Side-chain changes in a nanobody against an Asgard group FAD synthase

The site on this target, FAD synthase from the Asgard group of archaea, poses a problem of mixed chemistry. A proline-rich loop offers nonpolar surface and backbone, while the helices and loops around it present acidic and basic side chains close together. A binder must cover the one while accommodating the other. Nothing here is measured: structures and outcomes alike are computed predictions.

Target sequence: MAGKRVLAAGKFDILHLGHIAYLEQARELAGEDGELIVVIARDSTIVRERGAPPVFPQEQRRRLVQSLRVVDKAVIGYEGADPSRIVTEYRPDVIALGYDQRLDVEKLQQQLRSHGITVDVVRLEKRSADGLSSSTRIRKRIIEYYKNNGTVR

Starting nanobody: QVQLQESGGGLVQPGGSLRLSCAASGSTSIFDWMGWYRQDPGKGRELVALISADGSPDYAGSVKGRFTISRDNAKNTVYLEMSSLKPEDTAVYYCNAFLVGIGLKPKQFWGQGTQVTVSS

Structure prediction before any mutation:
Amino acid sequence: MAGKRVLAAGKFDILHLGHIAYLEQARELAGEDGELIVVIARDSTIVRERGAPPVFPQEQRRRLVQSLRVVDKAVIGYEGADPSRIVTEYRPDVIALGYDQRLDVEKLQQQLRSHGITVDVVRLEKRSADGLSSSTRIRKRIIEYYKNNGTVR
Amino acid sequence: QVQLQESGGGLVQPGGSLRLSCAASGSTSIFDWMGWYRQDPGKGRELVALISADGSPDYAGSVKGRFTISRDNAKNTVYLEMSSLKPEDTAVYYCNAFLVGIGLKPKQFWGQGTQVTVSS
């Protein structure tokens, strides 16, 4: 059974079990002999989208994701809005979208076909993850802890 | 009260170079992020370059390869080395800094801006 190259993408700022659930699903798409490549959003991309930088700089986020057992390769994405560059470079068989990621799939696939590239796009499901599965909830819990207990080092 | 002071702007010919500096005062903390934005009249501010406390830079595509951002954490200062300047680089350049901290929202600070004009 031939393995597939799967491309996943995200910010992966403060790693949590929601991230792990997403990447585990993407790994399942690759199969036993396949490869999971994860594209890390640039710091500048995050600032443009949110008006504020991430907690961790992009190379730190890349290294943390690269250290996950389910990830074969973690790379920094390109600046700009054109995802076709990263897809053309890595030639994935599948793009794995998180359940809440927005992408104009038809437009992307049309652009890629003009370059002779065919790629499947699979939207993954939200799987239940315990407790702290978002950066916002993690930040809130840390803030509440310090409000109630003072500084902890 | 944090203050950011830009310097190094001016008038330069196309193809020329400038070095912008931005020194921070009123903070004993190293900023988690420092950077440069620019603004043409009547337009919004555009991110030019960003640098984290550990020295990792990121650039807008329009300036990559021509501009270099760096910082000196001991002086709480960020620099922008601009080379191969084009008329399109003409703008007011603003220093920017963030303290990400433990709060829900980062604290953001801005300088007053310094004019860069590229014309023959």

Residues are numbered sequentially along each chain, not by an antibody scheme, and belong to the nanobody unless assigned to the target. Each trial is compared with the reference, the best design up to that point.

Trial 1. Trp33→Tyr, in CDR1, raises predicted affinity and enters the reference. Both rings lie against the target's Asp43, Pro53, Pro54 and Pro57 and hydrogen-bond to the backbone of that Pro54. Aromatic faces generally stack well on proline, but the shared contacts do not explain the preference for tyrosine.

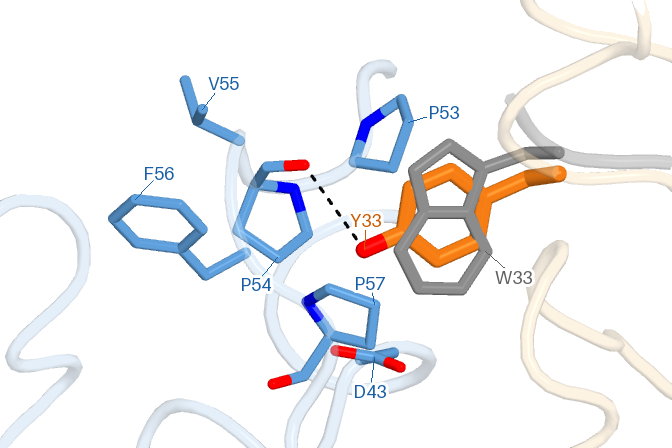
Trp33→Tyr beside the target's Asp43 and Pro53 to Pro57, with the old side chain gray, the new one orange and target residues blue. In every panel, a dashed line is a polar contact in that particular model; the description keeps to bonds found in a majority of the models.

Trial 2. Phe98→Glu with Ile102→Pro, both in CDR3, is far less likely to bind, by the model, and no reliable pose emerges. Phe98 rests on the target's Ala52 and Pro53, whereas Ile102 has no steady partner. A charge on that nonpolar patch or a proline constraining CDR3 could be responsible; the trial cannot separate them.

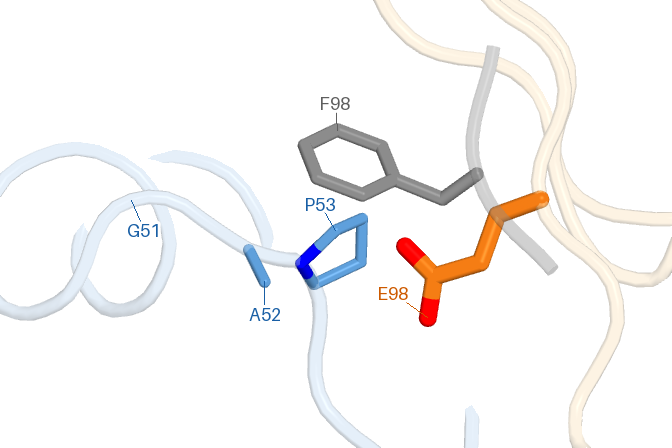
Phe98→Glu with the target's Gly51, Ala52 and Pro53.

Trial 3. Tyr33→Glu comes out far behind in the prediction. The nanobody adopts a different pose, in which the glutamate meets the target's Ile143 and forms a salt bridge with its Lys147. A carboxylate probably suits neither the target's prolines nor its acidic Asp43, where the ring sat.

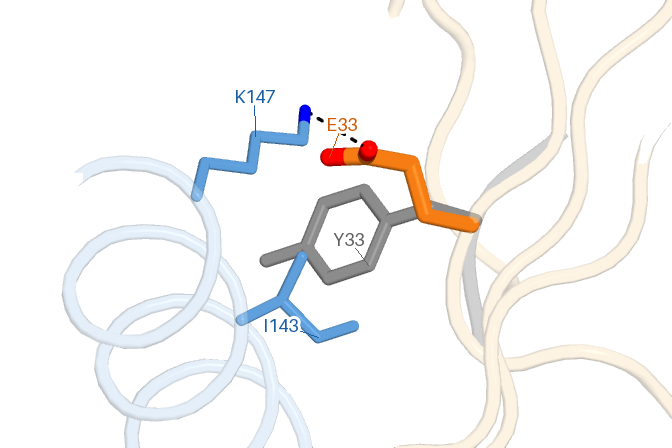
Tyr33→Glu in superimposed designs, with the target's Ile143 and Lys147.

Trial 4. Ile102→Val leaves predicted affinity about the same and is not kept. Neither side chain contacts the target consistently, so removing one carbon presumably matters little.

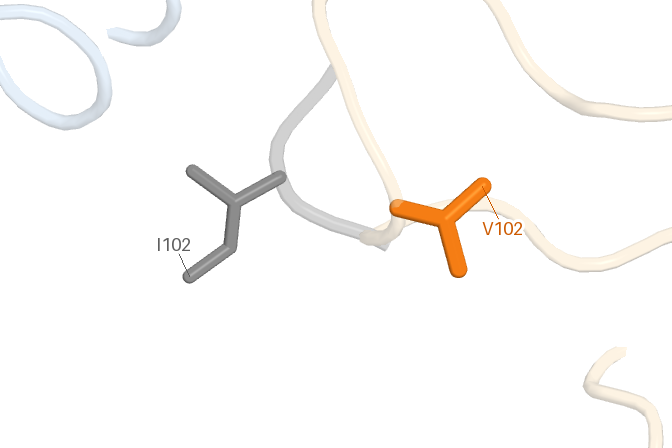
Ile102→Val in superimposed designs, with no target residue near enough to draw.

Trial 5. Tyr59→Ile in CDR2 with Phe98→Trp in CDR3 is predicted to boost binding, and both are carried forward. Position 59 keeps its backbone hydrogen bond to the target's Arg42. The larger ring at 98 still covers the target's Ala52 and Pro53 and now reaches its Gly51. That wider coverage is a plausible cause, although this trial isolates neither change.

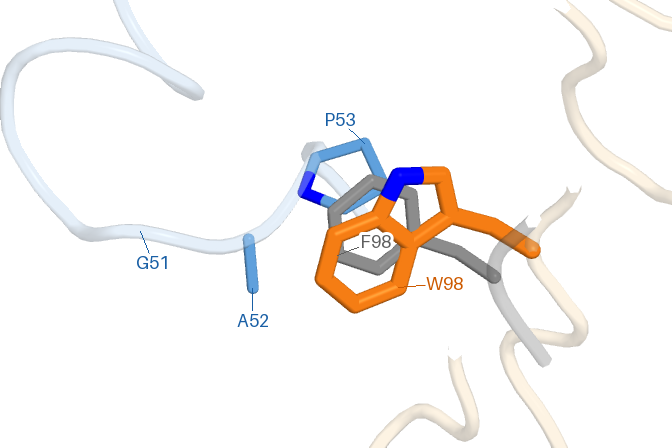
Phe98→Trp with the target's Gly51, Ala52 and Pro53.

Trial 6. With Tyr33→Val, predicted affinity is much lower. Valine only grazes the target's Asp43 and Pro53, and the hydrogen bond to its Pro54 is gone. The pose shifts, moving Leu47, Leu50 and Ser52 onto other partners. Nonpolar character without the ring's reach appears insufficient.

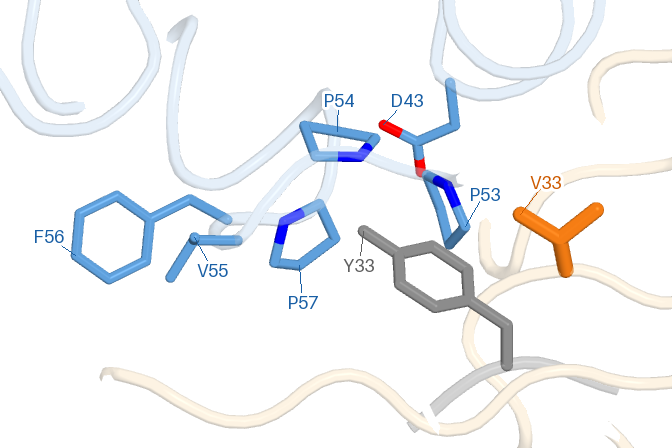
Tyr33→Val with the target's Asp43 and Pro53 to Pro57.

Trial 7. Asp58→Ala, in CDR2, is predicted to diminish binding sharply. Aspartate forms a salt bridge with the target's Arg42 and hydrogen-bonds to the backbone of its Asp43 and to both backbone and side chain of its Ser44. Alanine merely touches that serine, and the backbone bond from Gly61 to the target's Glu79 also disappears. Losing this polar network probably accounts for the drop.

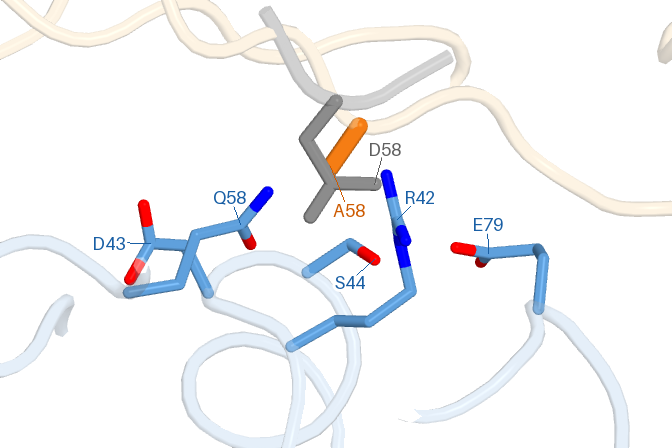
Asp58→Ala with the target's Arg42, Asp43, Ser44 and Gln58.

Trial 8. Ser52→Phe, in CDR2, falls far behind in the prediction. Serine sits against the target's Pro57, but phenylalanine lies in a shifted pose against the target's Thr136, Arg139, Lys140 and Ile143. Tyr33 meanwhile loses the target's Asp43 and Pro57. The original arrangement seems to lack room for a ring at 52.

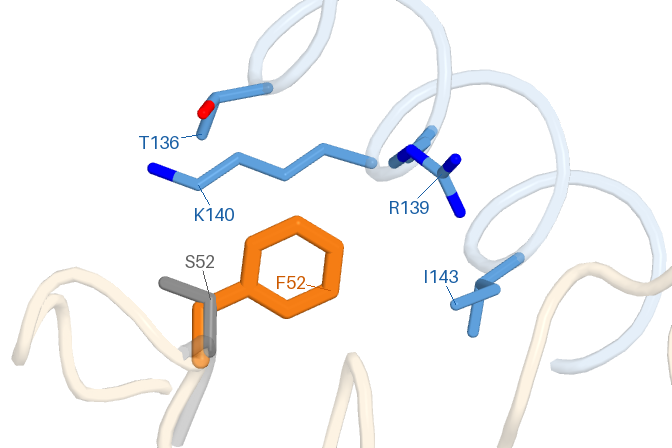
Ser52→Phe in superimposed designs, with the target's Thr136, Arg139, Lys140 and Ile143.

Trial 9. Asp58→Asn makes the design more likely to bind, by the model, and joins the reference. The salt bridge is lost, but the amide hydrogen-bonds to the target's Arg42, Ser44 and Gln58. Framework Leu47 gains the target's Arg48, and Leu104 in CDR3 its Lys140. A neutral group that both donates and accepts hydrogen bonds may suit this mixed-charge patch better than a carboxylate.

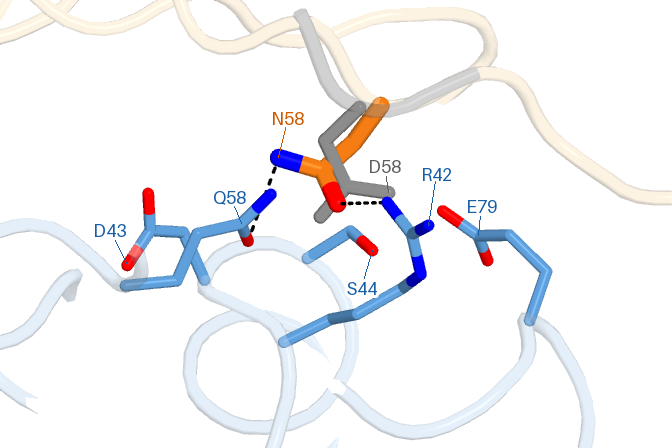
Asp58→Asn with the target's Arg42, Ser44, Gln58 and Glu79.

Trial 10. Ser52→Thr lowers predicted affinity greatly. Threonine still touches the target's Pro57, but Asp54 in CDR2 loses that proline and Leu104 loses the target's Lys140. As with phenylalanine, crowding is a reasonable inference, though the contacts only partly explain so large a cost for one methyl group.

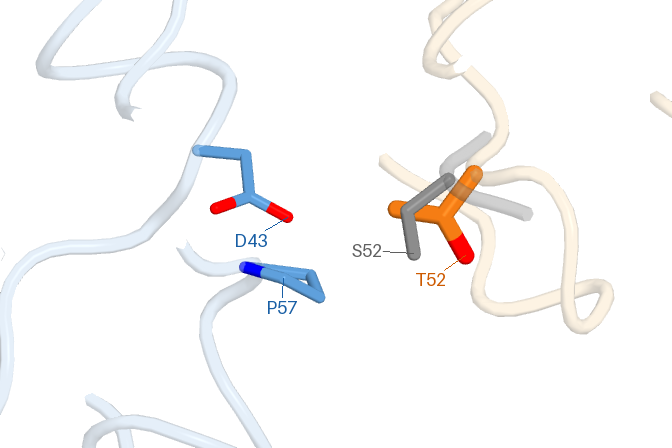
Ser52→Thr with the target's Asp43 and Pro57.

Trial 11. Asn58→Asp with Ile59→Tyr comes out behind in the prediction. Aspartate regains the salt bridge to the target's Arg42, but lacks the hydrogen bond to its Gln58 and lies near its like-charged Glu79. Either residue at 59 only brushes that glutamate. Together with trial 9, this points to position 58 as the likelier cause.

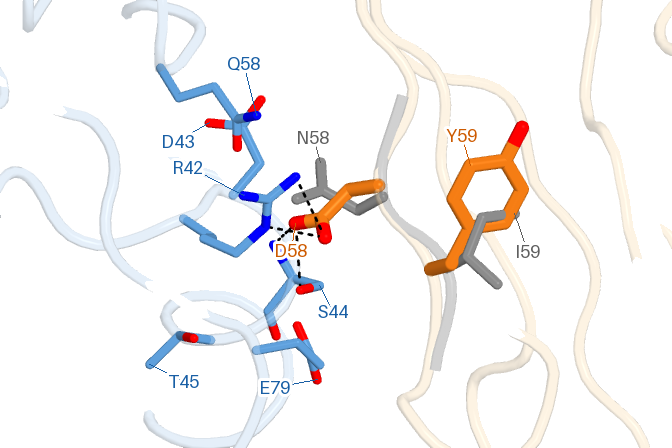
Asn58→Asp and Ile59→Tyr with the target's Arg42, Ser44, Gln58 and Glu79.

Trial 12. Tyr33→Met is much less likely to bind, by the model. No dependable pose is found, so the new contacts cannot be read. A flexible chain presumably cannot replace the flat ring and its hydrogen bond at the target's proline-rich loop.

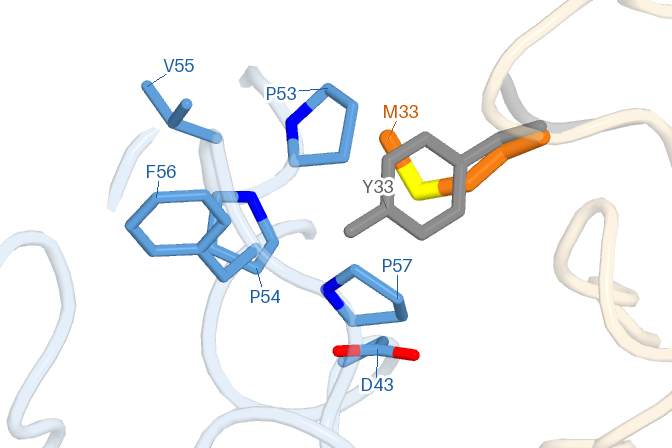
Tyr33→Met laid onto the reference pose, with the target's Asp43 and Pro53 to Pro57.

Trial 13. Ile59→Tyr, now alone, comes out about level in the prediction, and isoleucine stays. Slight contact with the target's Glu79 becomes a hydrogen bond through the backbone, while Leu47 loses the target's Arg48. This indifference suggests that Trp98 drives the gain in trial 5, and Asp58 the loss in trial 11.

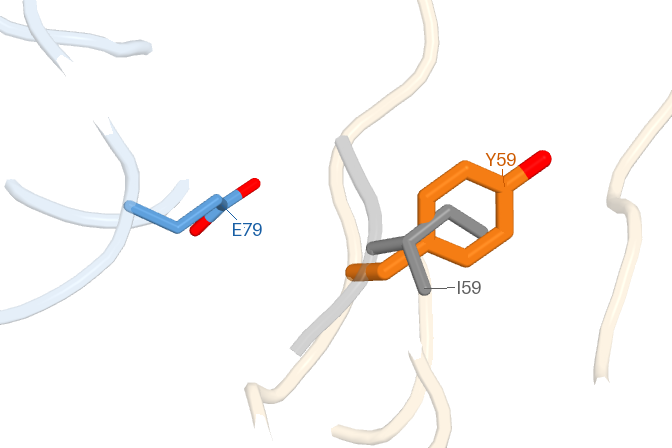
Ile59→Tyr with the target's Glu79.

Trial 14. Tyr33→Ser is predicted to diminish binding severely. Of the ring's partners, serine retains only the target's Pro53, and Ser52 loses the target's Pro57. A hydroxyl on so short a side chain apparently can neither reach the loop's backbone nor cover its prolines.

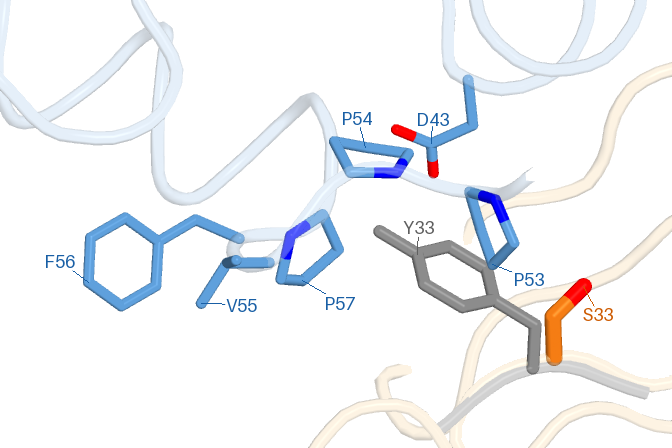
Tyr33→Ser with the target's Asp43 and Pro53 to Pro57.

Trial 15. For Tyr33→Trp, a return to the starting residue, predicted affinity is far lower. The ring keeps the same partners and hydrogen bond, but Leu47, Leu50 and Asp54 lose the target's Arg48, Asp43 and Pro57, respectively. The bulkier ring may unsettle the surrounding packing. The gap is wider than in trial 1, suggesting that the changes kept since then sharpen the preference.

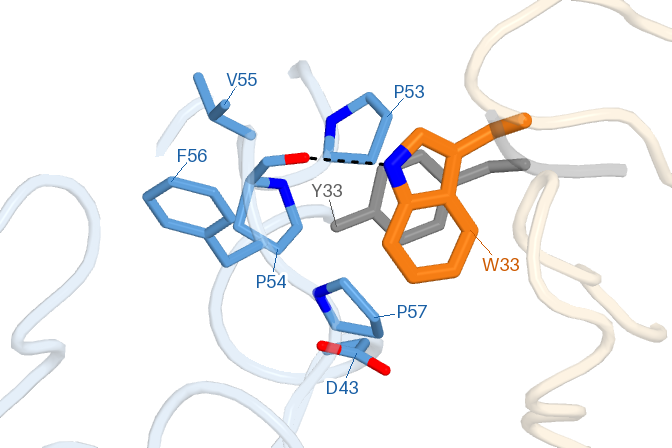
Tyr33→Trp with the target's Asp43 and Pro53 to Pro57.

Trial 16. Ile59→Met makes no clear difference to predicted binding and is set aside. Methionine, like isoleucine, only skims the target's Glu79. Leu104 loses the target's Lys140 without evident cost.

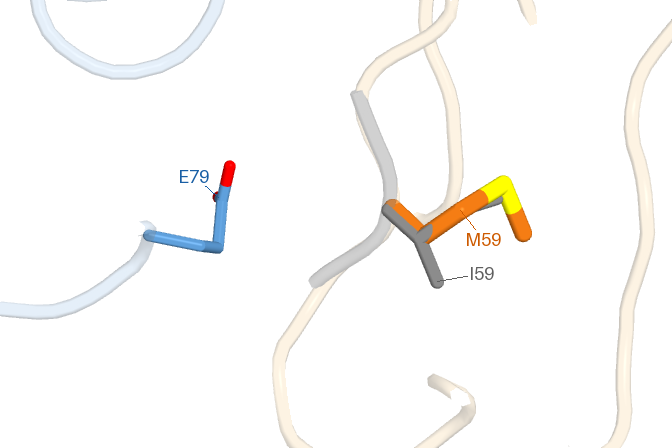
Ile59→Met with the target's Glu79.

Trial 17. With Ile59→Leu, predicted affinity is essentially unchanged, and the reference stands. Contact with the target's Glu79 remains marginal, and Leu104 again leaves the target's Lys140. The side chain at 59 seems to contribute little to the interface.

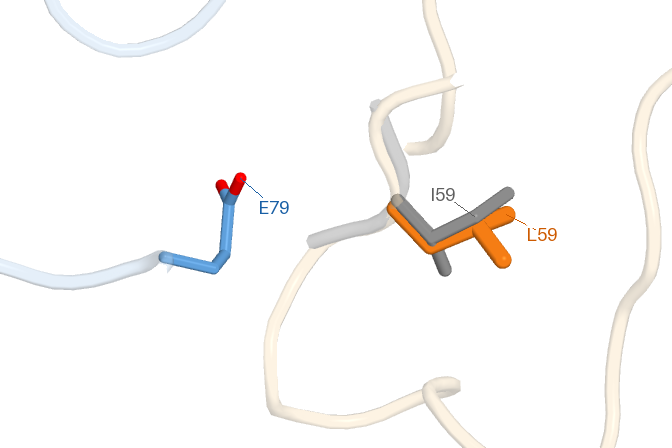
Ile59→Leu with the target's Glu79.

Trial 18. Asn58→Ser is less likely to bind, by the model. Serine still touches the target's Ser44 and hydrogen-bonds to its Gln58, but the bonds to its Arg42 and Ser44 are lost. New bonds from Ser56 and the Pro57 backbone to the target's Gln58 do not appear to compensate. Serine is probably too short to bridge the amide's partners.

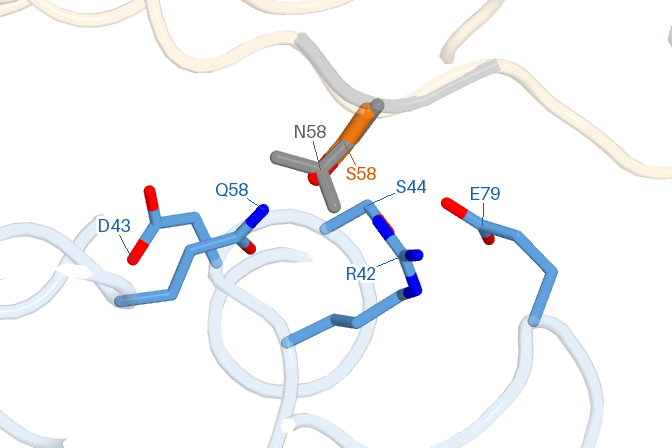
Asn58→Ser with the target's Arg42, Ser44 and Gln58.

The best design overall is the reference set in trial 9, carrying Trp33→Tyr, Asp58→Asn, Tyr59→Ile and Phe98→Trp. It comes out far ahead of the starting nanobody in the prediction, with a confidently modelled interface.

Final nanobody: QVQLQESGGGLVQPGGSLRLSCAASGSTSIFDYMGWYRQDPGKGRELVALISADGSPNIAGSVKGRFTISRDNAKNTVYLEMSSLKPEDTAVYYCNAWLVGIGLKPKQFWGQGTQVTVSS

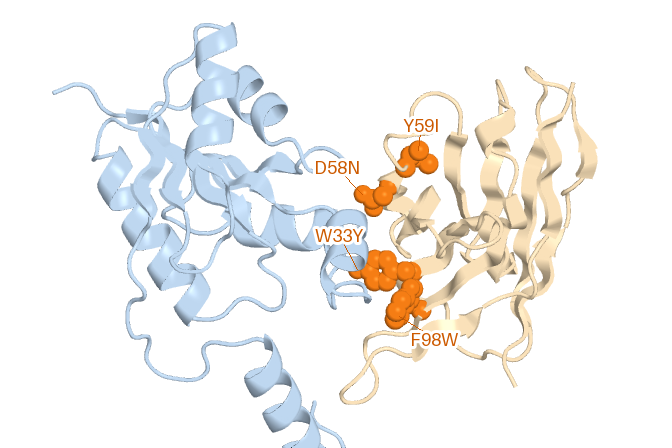
The final complex, with the target pale blue, the nanobody pale orange and side chains that differ from the start as orange spheres.

The predictions favor aromatic cover for the target's proline-rich loop. Position 33 is best served by tyrosine, which spans the target's Asp43, Pro53, Pro54 and Pro57 and hydrogen-bonds to the loop's backbone. Tryptophan at 98 appears to extend that cover to the target's Gly51 and Ala52, although it is never tested alone. At 58, the model prefers asparagine, a neutral amide linking the target's Arg42, Ser44 and Gln58, even at the price of a salt bridge. Position 52 favors a small serine against the target's Pro57. Position 59 accepts various large hydrophobic side chains, and 102 tolerates valine.

By the same predictions, a design should avoid smaller, flexible, acidic or bulkier replacements for Tyr33, added bulk at 52, a short side chain or negative charge at 58, and the combination of Glu98 with Pro102.